Substitutions in a minibinder against septation protein SpoVG

The starting design was a 90-residue helical minibinder that lay against a largely hydrophobic surface of septation protein SpoVG from an Omnitrophica bacterium. All structures and outcomes described here are model predictions, not experimental results.

Target sequence: MNNKPVIKVERIHLLEGDSPTKAFCDLLILDTFLVKGLRIVQGKESLFVSMPQQQGRDSKWYDTFFPVSREMRKGLEELVLESYSEYQKQ

Starting design: MDTEEDEEFYRLLEEVMREEIEEAAEESEEELAEFEFLARIIDASRENMRKARELAEERGYSSDREGIREFLREARNELKEFFRRLERNQ

The two are predicted to dock like this:
């Protein structure tokens, strides 16, 4: 229909230091909805994407945004990591 | 800056979204996942709730329950198509 991506990486903020978290990532969805606080994290063998979380009233942590299917999760992760890789080449 | 009209819209939005999720759960795991993903995007922040109203209005949907339902189904369909394209590019 239109040329705008349904989900795109809006911003990457690189972090410095020793933390496994290497960057924060924001997504723009439907050219409209900003979802902030994804993290790009260095795992033991590869980078992965951690979804945003908020603490609930029961003091447990709940994802505030996450794909509920395995395929959606993998697709979103690949989108973010590709953008991270491209951002670092600049 | 929310008005009283905005707050009523947000309440209807949450109600209709819950209804769509309940209906989707009876239809399929895929449809449930699509609506839950959409719900979490919109619920991720107050700003996103406000933007949902703006987007629905821009797309010509009425602010009553039926308009909200049609808006949500269109947005869900856009996400569905996006993830299907990502899956094919794997």
């Amino acid at each position: 229909m239109n040329n705008k991506p349904v989900i795109k990486v809006e911003r990457i903020h690189l972090l410095e230091g020793d933390s496994p978290t290497k960057a924060f990532c924001d997504l723009l969805i439907l050219d409209t909805f900003l979802v902030k606080g994804l993290r790009i994290v260095q795992g033991k063998e590869s980078l992965f994407v951690s979804m945003p979380q908020q603490q609930g009233r029961d003091s447990k942590w709940y994802d505030t945004f996450f794909p509920v299917s395995r395929e959606m999760r993998k697709g979103l992760e690949e989108l973010v990591l590709e953008s991270y890789s491209e951002y670092q080449k600049q | 800056m929310d008005t009283e009209e905005d707050e009523e819209f947000y309440r209807l939005l949450e109600e209709v979204m819950r209804e769509e999720i309940e209906e989707a759960a009876e239809e399929s795991e895929e449809e449930l996942a699509e609506f839950e993903f959409l719900a979490r995007i919109i619920d991720a922040s107050r700003e996103n709730m406000r933007k949902a109203r703006e987007l629905a209005e821009e797309r010509g949907y009425s602010s009553d329950r039926e308009g909200i339902r049609e808006f949500l189904r269109e947005a869900r369909n856009e996400l569905k198509e996006f993830f299907r394209r990502l899956e094919r590019n794997q």

Binder helix 2 placed F37 against target I7, M72 and the F65–P67 loop, with binder R40 and I41 alongside. Binder helix 3 covered target strand residues T32 and F33. On binder helix 4, L79, F82 and F83 gathered around target I7. Each design was made from the best sequence so far, called the parent sequence, and compared with it. Substitutions always refer to the binder.

The affinity of A52K/L55R/F82L was estimated to be far lower than that of the parent sequence. The variant could not be placed reliably on the target. Binder A52 and L55 had covered target F33, and binder F82 had met target V6 and I7. Long, charged side chains probably suited the aromatic F33 poorly, although no substitution was isolated.

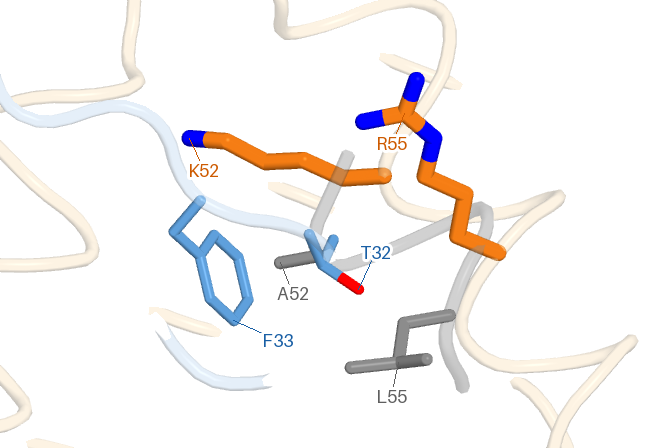
L55R and A52K near target T32 and F33, with the variant overlaid on the earlier pose (old side chains gray, new ones orange, target residues blue). These views use one predicted model apiece and draw its polar contacts as dashes; the text counts only contacts that most of the models share.

For I41V/N48W, binding was expected to be much weaker, and the binding mode was uncertain. Binder I41 had touched target I29, F33 and F65, while binder N48 had hydrogen-bonded to the backbone of target L34. A bulky indole was unlikely to reproduce that small amide's bond.

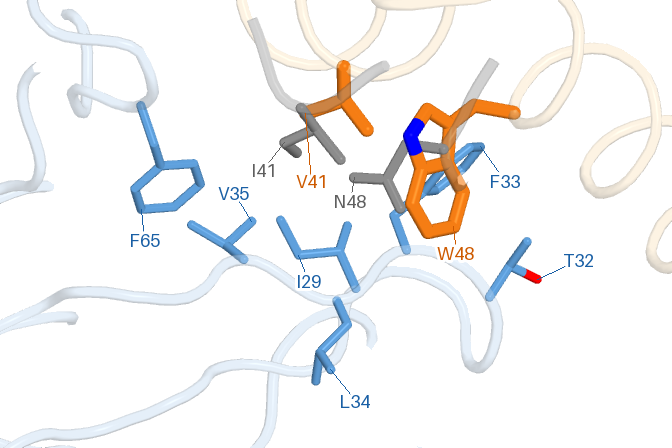
I41V and N48W with target I29, F33, L34 and F65.

The predicted binding outlook for E78Y/L79V was strongly negative. No dependable complex emerged. Binder E78 had rested against target L30 and binder L79 against target I7. Valine is shorter than leucine and less favorable in a helix, either of which may have mattered.

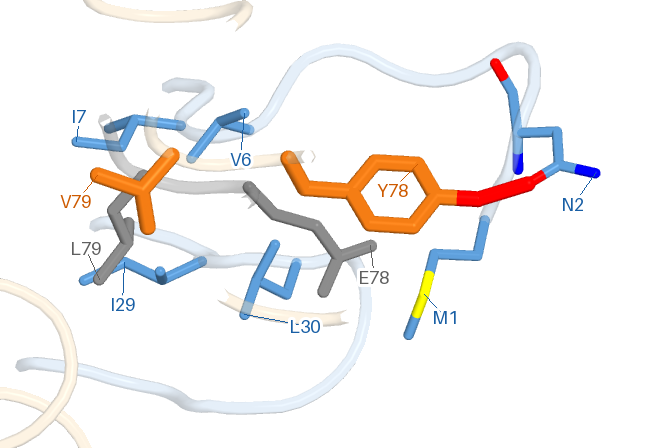
E78Y and L79V with target V6, I7, I29 and L30.

Versus the parent sequence, E31S/R85S was predicted to bind about equally well. Neither position made a lasting target contact before or after substitution, which probably explained the tolerance. The parent sequence was retained.

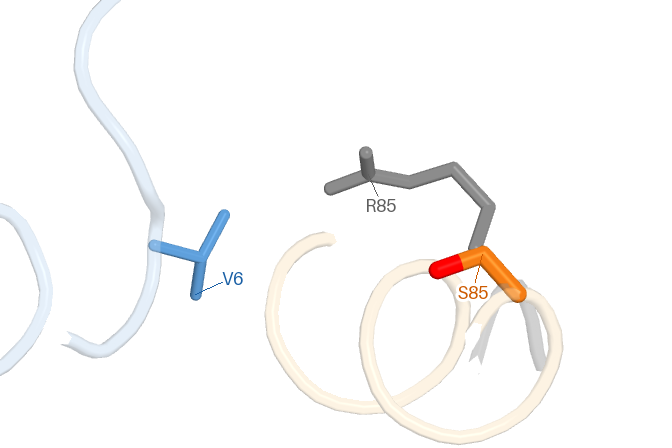
R85S with target V6.

R40N/F82R/F83L was predicted to reduce affinity sharply. Binder N40 kept the contact with target F66 and added T64, and binder R82 still lay against target V6 and I7. At binder position 83, leucine retained target M72 but no longer reached I7. The loss of aromatic packing and the new charge beside a hydrophobic patch were both plausible causes.

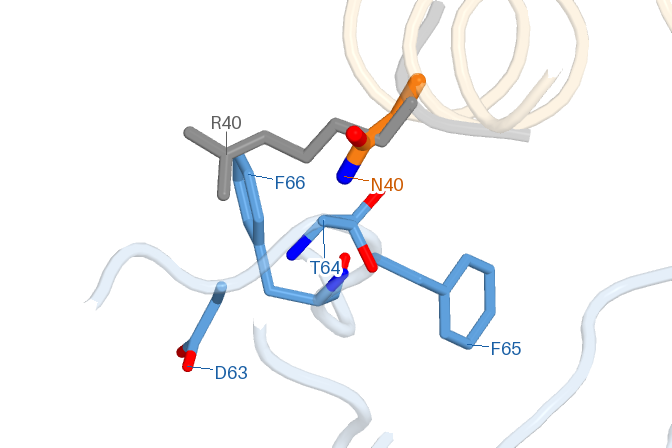
R40N with target T64, F65 and F66.

The estimated affinity of K51F/L55V/E78K fell far below that of the parent sequence, and its position on the target was unresolved. Binder K51 and L55 had both lain over target T32 and F33, and binder E78 had met target L30. The design reshaped the first patch and reversed a charge at the second, so the effects could not be separated.

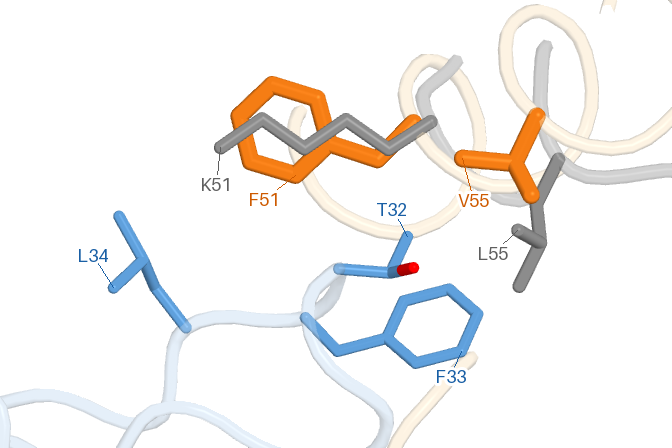
K51F and L55V with target T32, F33 and L34.

Much weaker binding was expected for A33I/I42W/L55M. No reliable arrangement of the two chains was found. Binder A33 had touched target V68, and binder I42 and L55 had touched target F33. The new side chains were all hydrophobic, but the larger isoleucine and tryptophan may have crowded these sites.

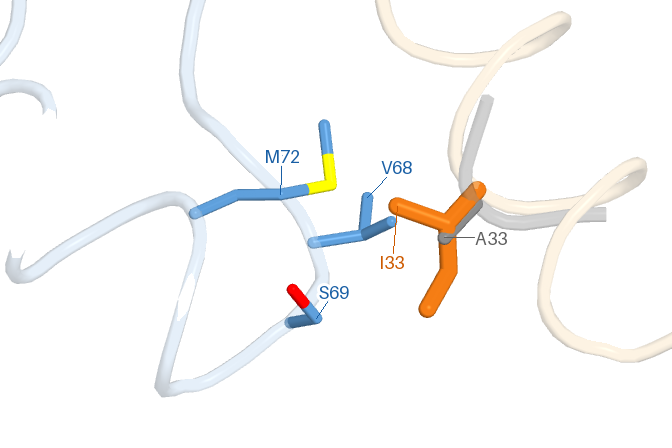
A33I near target V68, S69 and M72, with the variant overlaid on the earlier pose.

For F37L/I41L/F82I, the predicted outlook was neutral. Binder L37 kept only target F65 from the phenylalanine's broad footprint, and binder L41 held target I29 and F65 but lost F33. Binder I82 added target P5 and L30 to V6 and I7, while binder L79 and F83 lost target I7. The wider reach of I82 may have offset the losses. These substitutions were not carried forward.

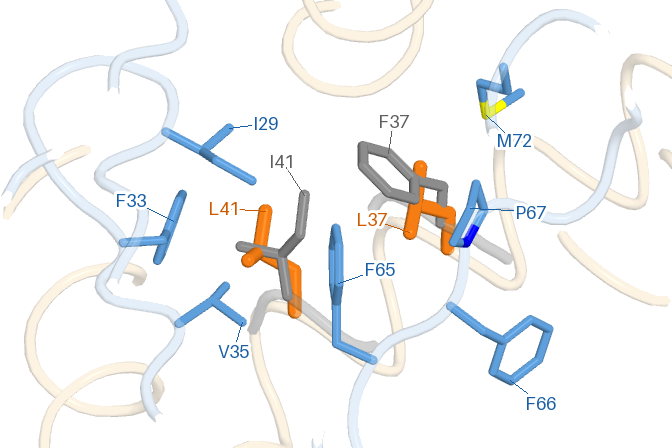
F37L and I41L with target I29, F33, F65, F66, P67 and M72.

Compared with the parent sequence, F37V/R40Y was predicted to be the weaker binder. Binder V37 only grazed target F66, P67, V68 and M72, and lost I7 and F65. Binder Y40 lay against target F65 and F66, but this added aromatic contact apparently did not make up for the short side chain at 37.

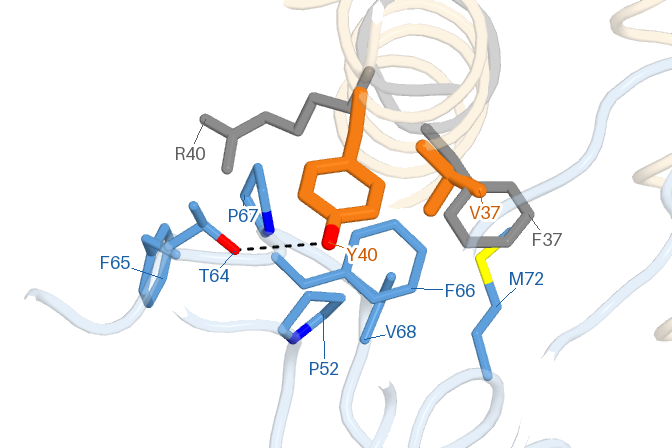
F37V and R40Y with target F65, F66, P67, V68 and M72.

N48L/F82T/F83W was classed as strongly affinity-reducing in the predictions, which gave no trustworthy binding mode. Leucine could not supply the side-chain hydrogen bond from binder N48 to the target L34 backbone. The design also replaced both phenylalanines around target I7, one with a small polar residue and the other with a larger ring.

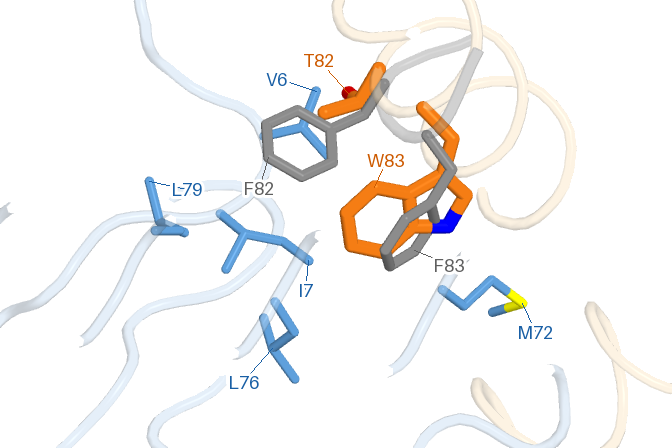
F83W and F82T near target V6, I7, M72 and L76, with the variant overlaid on the earlier pose.

The affinity of N48Y/F83I was estimated to be much lower than that of the parent sequence. Its placement was again uncertain. Binder N48 had engaged target F33 and L34, and binder F83 had bridged target I7 and M72. Every replacement at either position had accompanied a large predicted loss, suggesting a need for the amide, the phenyl ring or both.

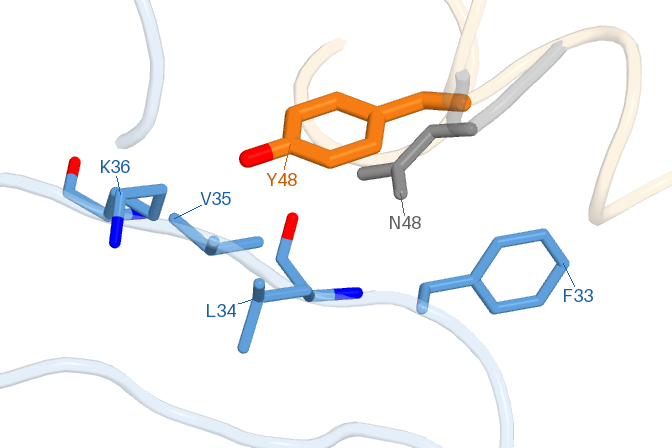
N48Y near target F33, L34, V35 and K36, with the variant overlaid on the earlier pose.

For I42M/A52L/F82D, far weaker binding was expected, and no well-defined complex formed. Binder I42 and A52 had both touched target F33, where leucine may have needed more room than alanine. Aspartate at binder position 82 would also have set a charge against target V6 and I7, which offer it no polar side-chain partner.

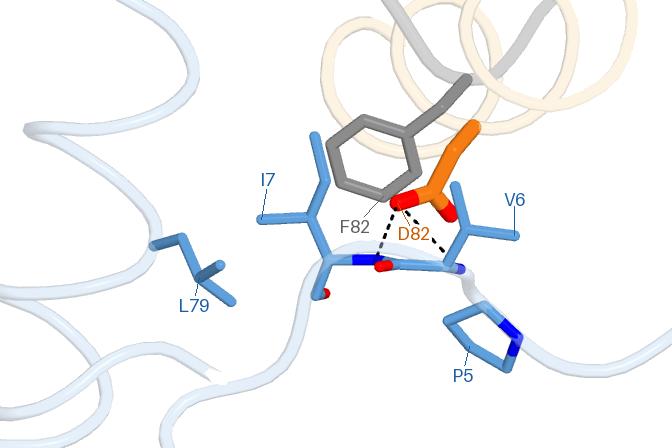
F82D with target P5, V6, I7 and L79.

The predicted outlook for R40Q/I41S/I42V was positive. Binder Q40 lay against target F65 and hydrogen-bonded to the backbone of F66, a bond the arginine had not made. Binder S41 kept only target I29, and binder V42 still touched target F33. Binder F37 gained target I29 but lost F66, and the contacts of binder A33 with target V68 and binder K51 with target F33 lapsed. The new bond and a closer fit allowed by smaller side chains may both have contributed. This design became the parent sequence.

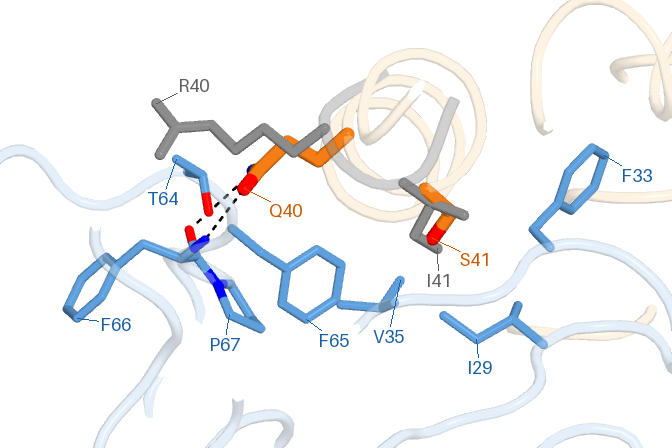
I41S and R40Q with target I29, F33, F65 and F66.

Against this new parent sequence, L32Y/L86R was predicted to be the stronger binder. Binder L32 had made no persistent contact, whereas Y32 reached target V68. Binder L86 had rested on target G75, whereas R86 lay along target L79 and formed a salt bridge with target E82. Arginine's aliphatic stem and charged tip appeared to suit this mixed helical surface. Binder E36 also gained packing and a backbone hydrogen bond at target V68, and binder Q40 added packing against target F66. Both substitutions were carried forward into the parent sequence.

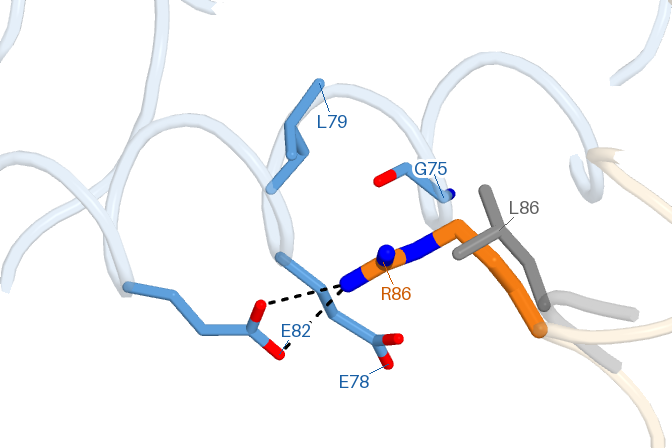
L86R with target G75, E78, L79 and E82.

F37Y/L55I was predicted to lower affinity greatly, and the variant could not be positioned with confidence. In the parent sequence, binder F37 was surrounded by target I7, I29, F65, P67, M72 and L76, a nonpolar pocket where a hydroxyl would probably be costly to bury. Isoleucine at binder position 55 also altered the shape presented to target T32 and F33, so either conservative change could have been responsible.

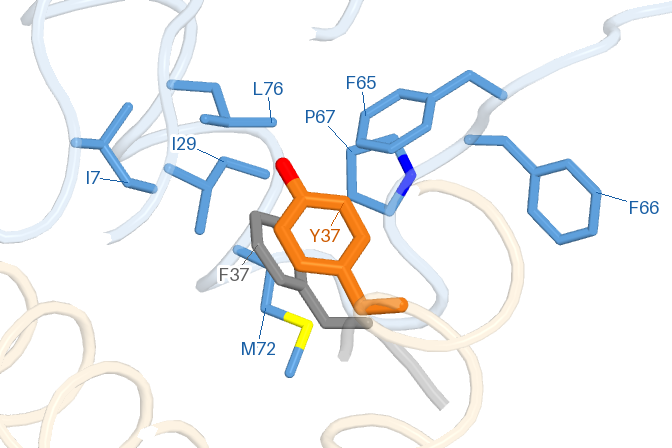
F37Y with target I7, I29, F65, P67, M72 and L76.

The estimated affinity of L38P/L79K/F82L was far below that of the parent sequence, with no credible bound arrangement. Binder L38 had only brushed target L30 and F33, but proline could have disrupted helix 2. Binder L79 and F82 had both met target I7, a poor neighbor for the charge of a lysine.

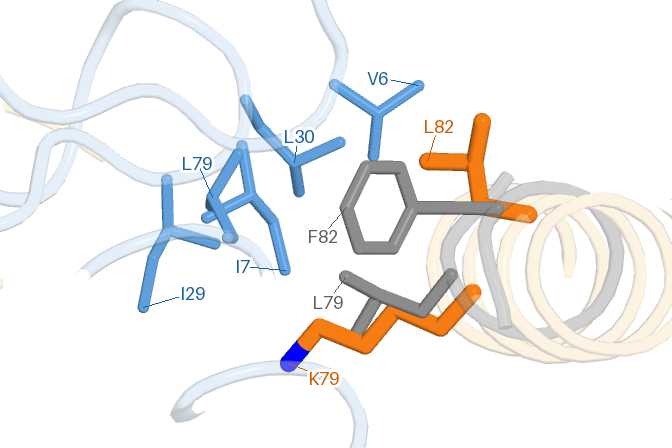
L79K and F82L near target V6, I7, I29 and L30, with the variant overlaid on the earlier pose.

Binding of F82V/F83L/R86Q was expected to be much weaker. Binder V82 kept only target V6 and binder L83 only target M72, so both lost target I7. Binder Q86 made no lasting contact, removing the salt bridge to target E82, and binder E36 lost its bond to the target V68 backbone. New contacts from binder A33 and L79 apparently did not compensate.

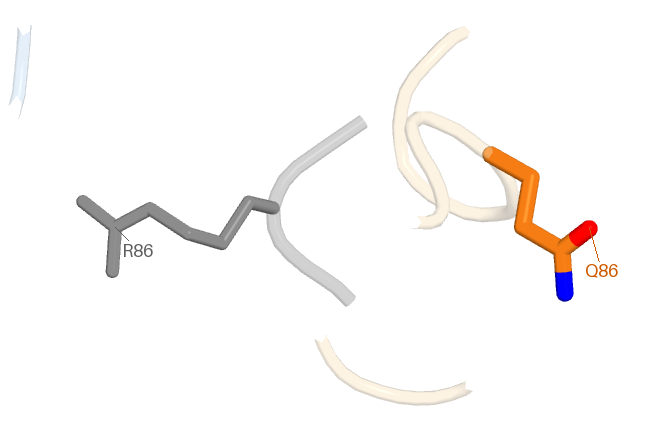
R86Q, with the old binder overlaid on the new pose and no target residue close enough to be drawn.

The predicted outlook for E34F/E36K was negative. Binder F34 touched target M72, as the glutamate had, without gaining other partners. Binder K36 only skimmed target V68 and lost the backbone hydrogen bond, and binder Q40 no longer packed against target F66. A looser hold on this loop was the likely cause, since lysine's amine cannot accept a hydrogen bond as a carboxylate can.

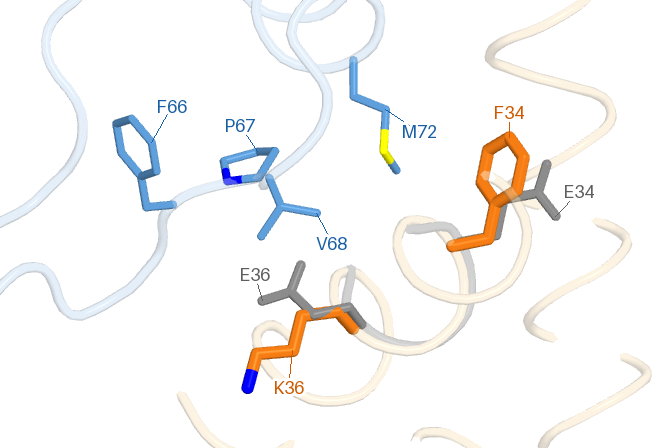
E36K and E34F with target F66, P67, V68 and M72.

Relative to the parent sequence, E36M/F37T/L38I was predicted to be a far weaker binder. Binder M36 and I38 made no persistent target contact, binder T37 retained only target F65, and binder E34 lost target M72. Vacating the pocket while giving up the bond to target V68 probably accounted for much of the decline.

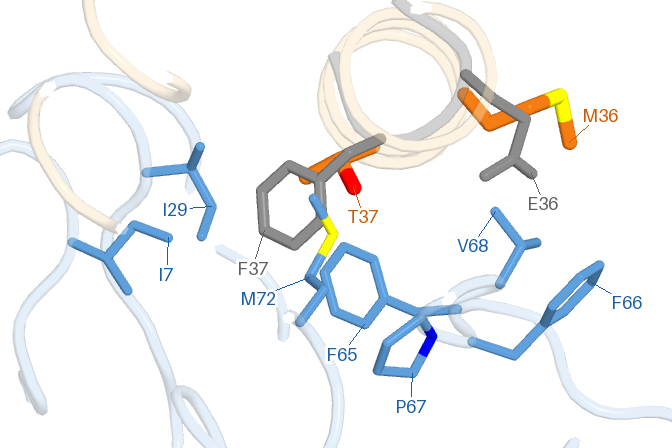
F37T and E36M with target I7, I29, F65, V68 and M72.

The best design overall was L32Y/R40Q/I41S/I42V/L86R. It was predicted to bind far better than the starting design, and its interface was modelled with confidence. In that complex, binder Q90 also hydrogen-bonded to target E78.

Final design: MDTEEDEEFYRLLEEVMREEIEEAAEESEEEYAEFEFLAQSVDASRENMRKARELAEERGYSSDREGIREFLREARNELKEFFRRRERNQ

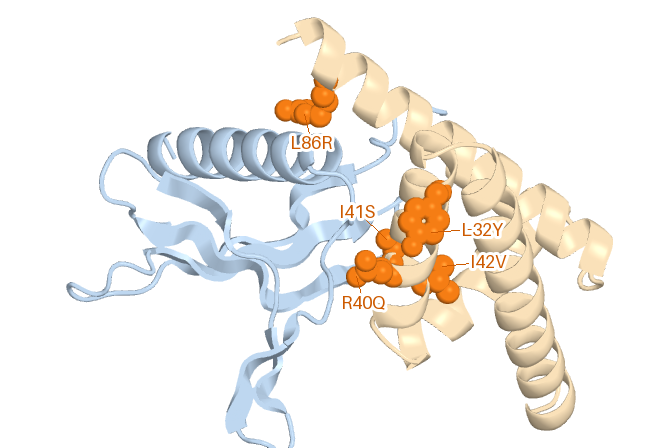
The whole final complex, with the target pale blue, the binder pale orange and the side chains that differ from the start shown as orange spheres.

Overall, the predictions favored a hydrophobic center bordered by specific polar contacts, although no substitution was tested alone. Phenylalanine suited binder positions 37 and 83, facing target I7, M72 and L76, with leucine at 37 tolerated in one combination. Binder L79 and F82 completed the cover over target V6 and I7, and isoleucine was the only replacement at 82 seen without a predicted loss. Around target F33, the predictions favored a compact V42 and A52 on the binder, together with L55.

At the border, they favored binder E36, Q40 and N48, which hydrogen-bonded to the backbone of target V68, F66 and L34, respectively. The preferred sequence also had a small S41 beside target I29, Y32 against target V68 and R86 paired with target E82. The changes to avoid were charges facing the hydrophobic center, short or hydroxyl-bearing residues at binder position 37, added bulk around target F33, proline within helix 2, and replacements that removed the hydrogen bonds to the target backbone.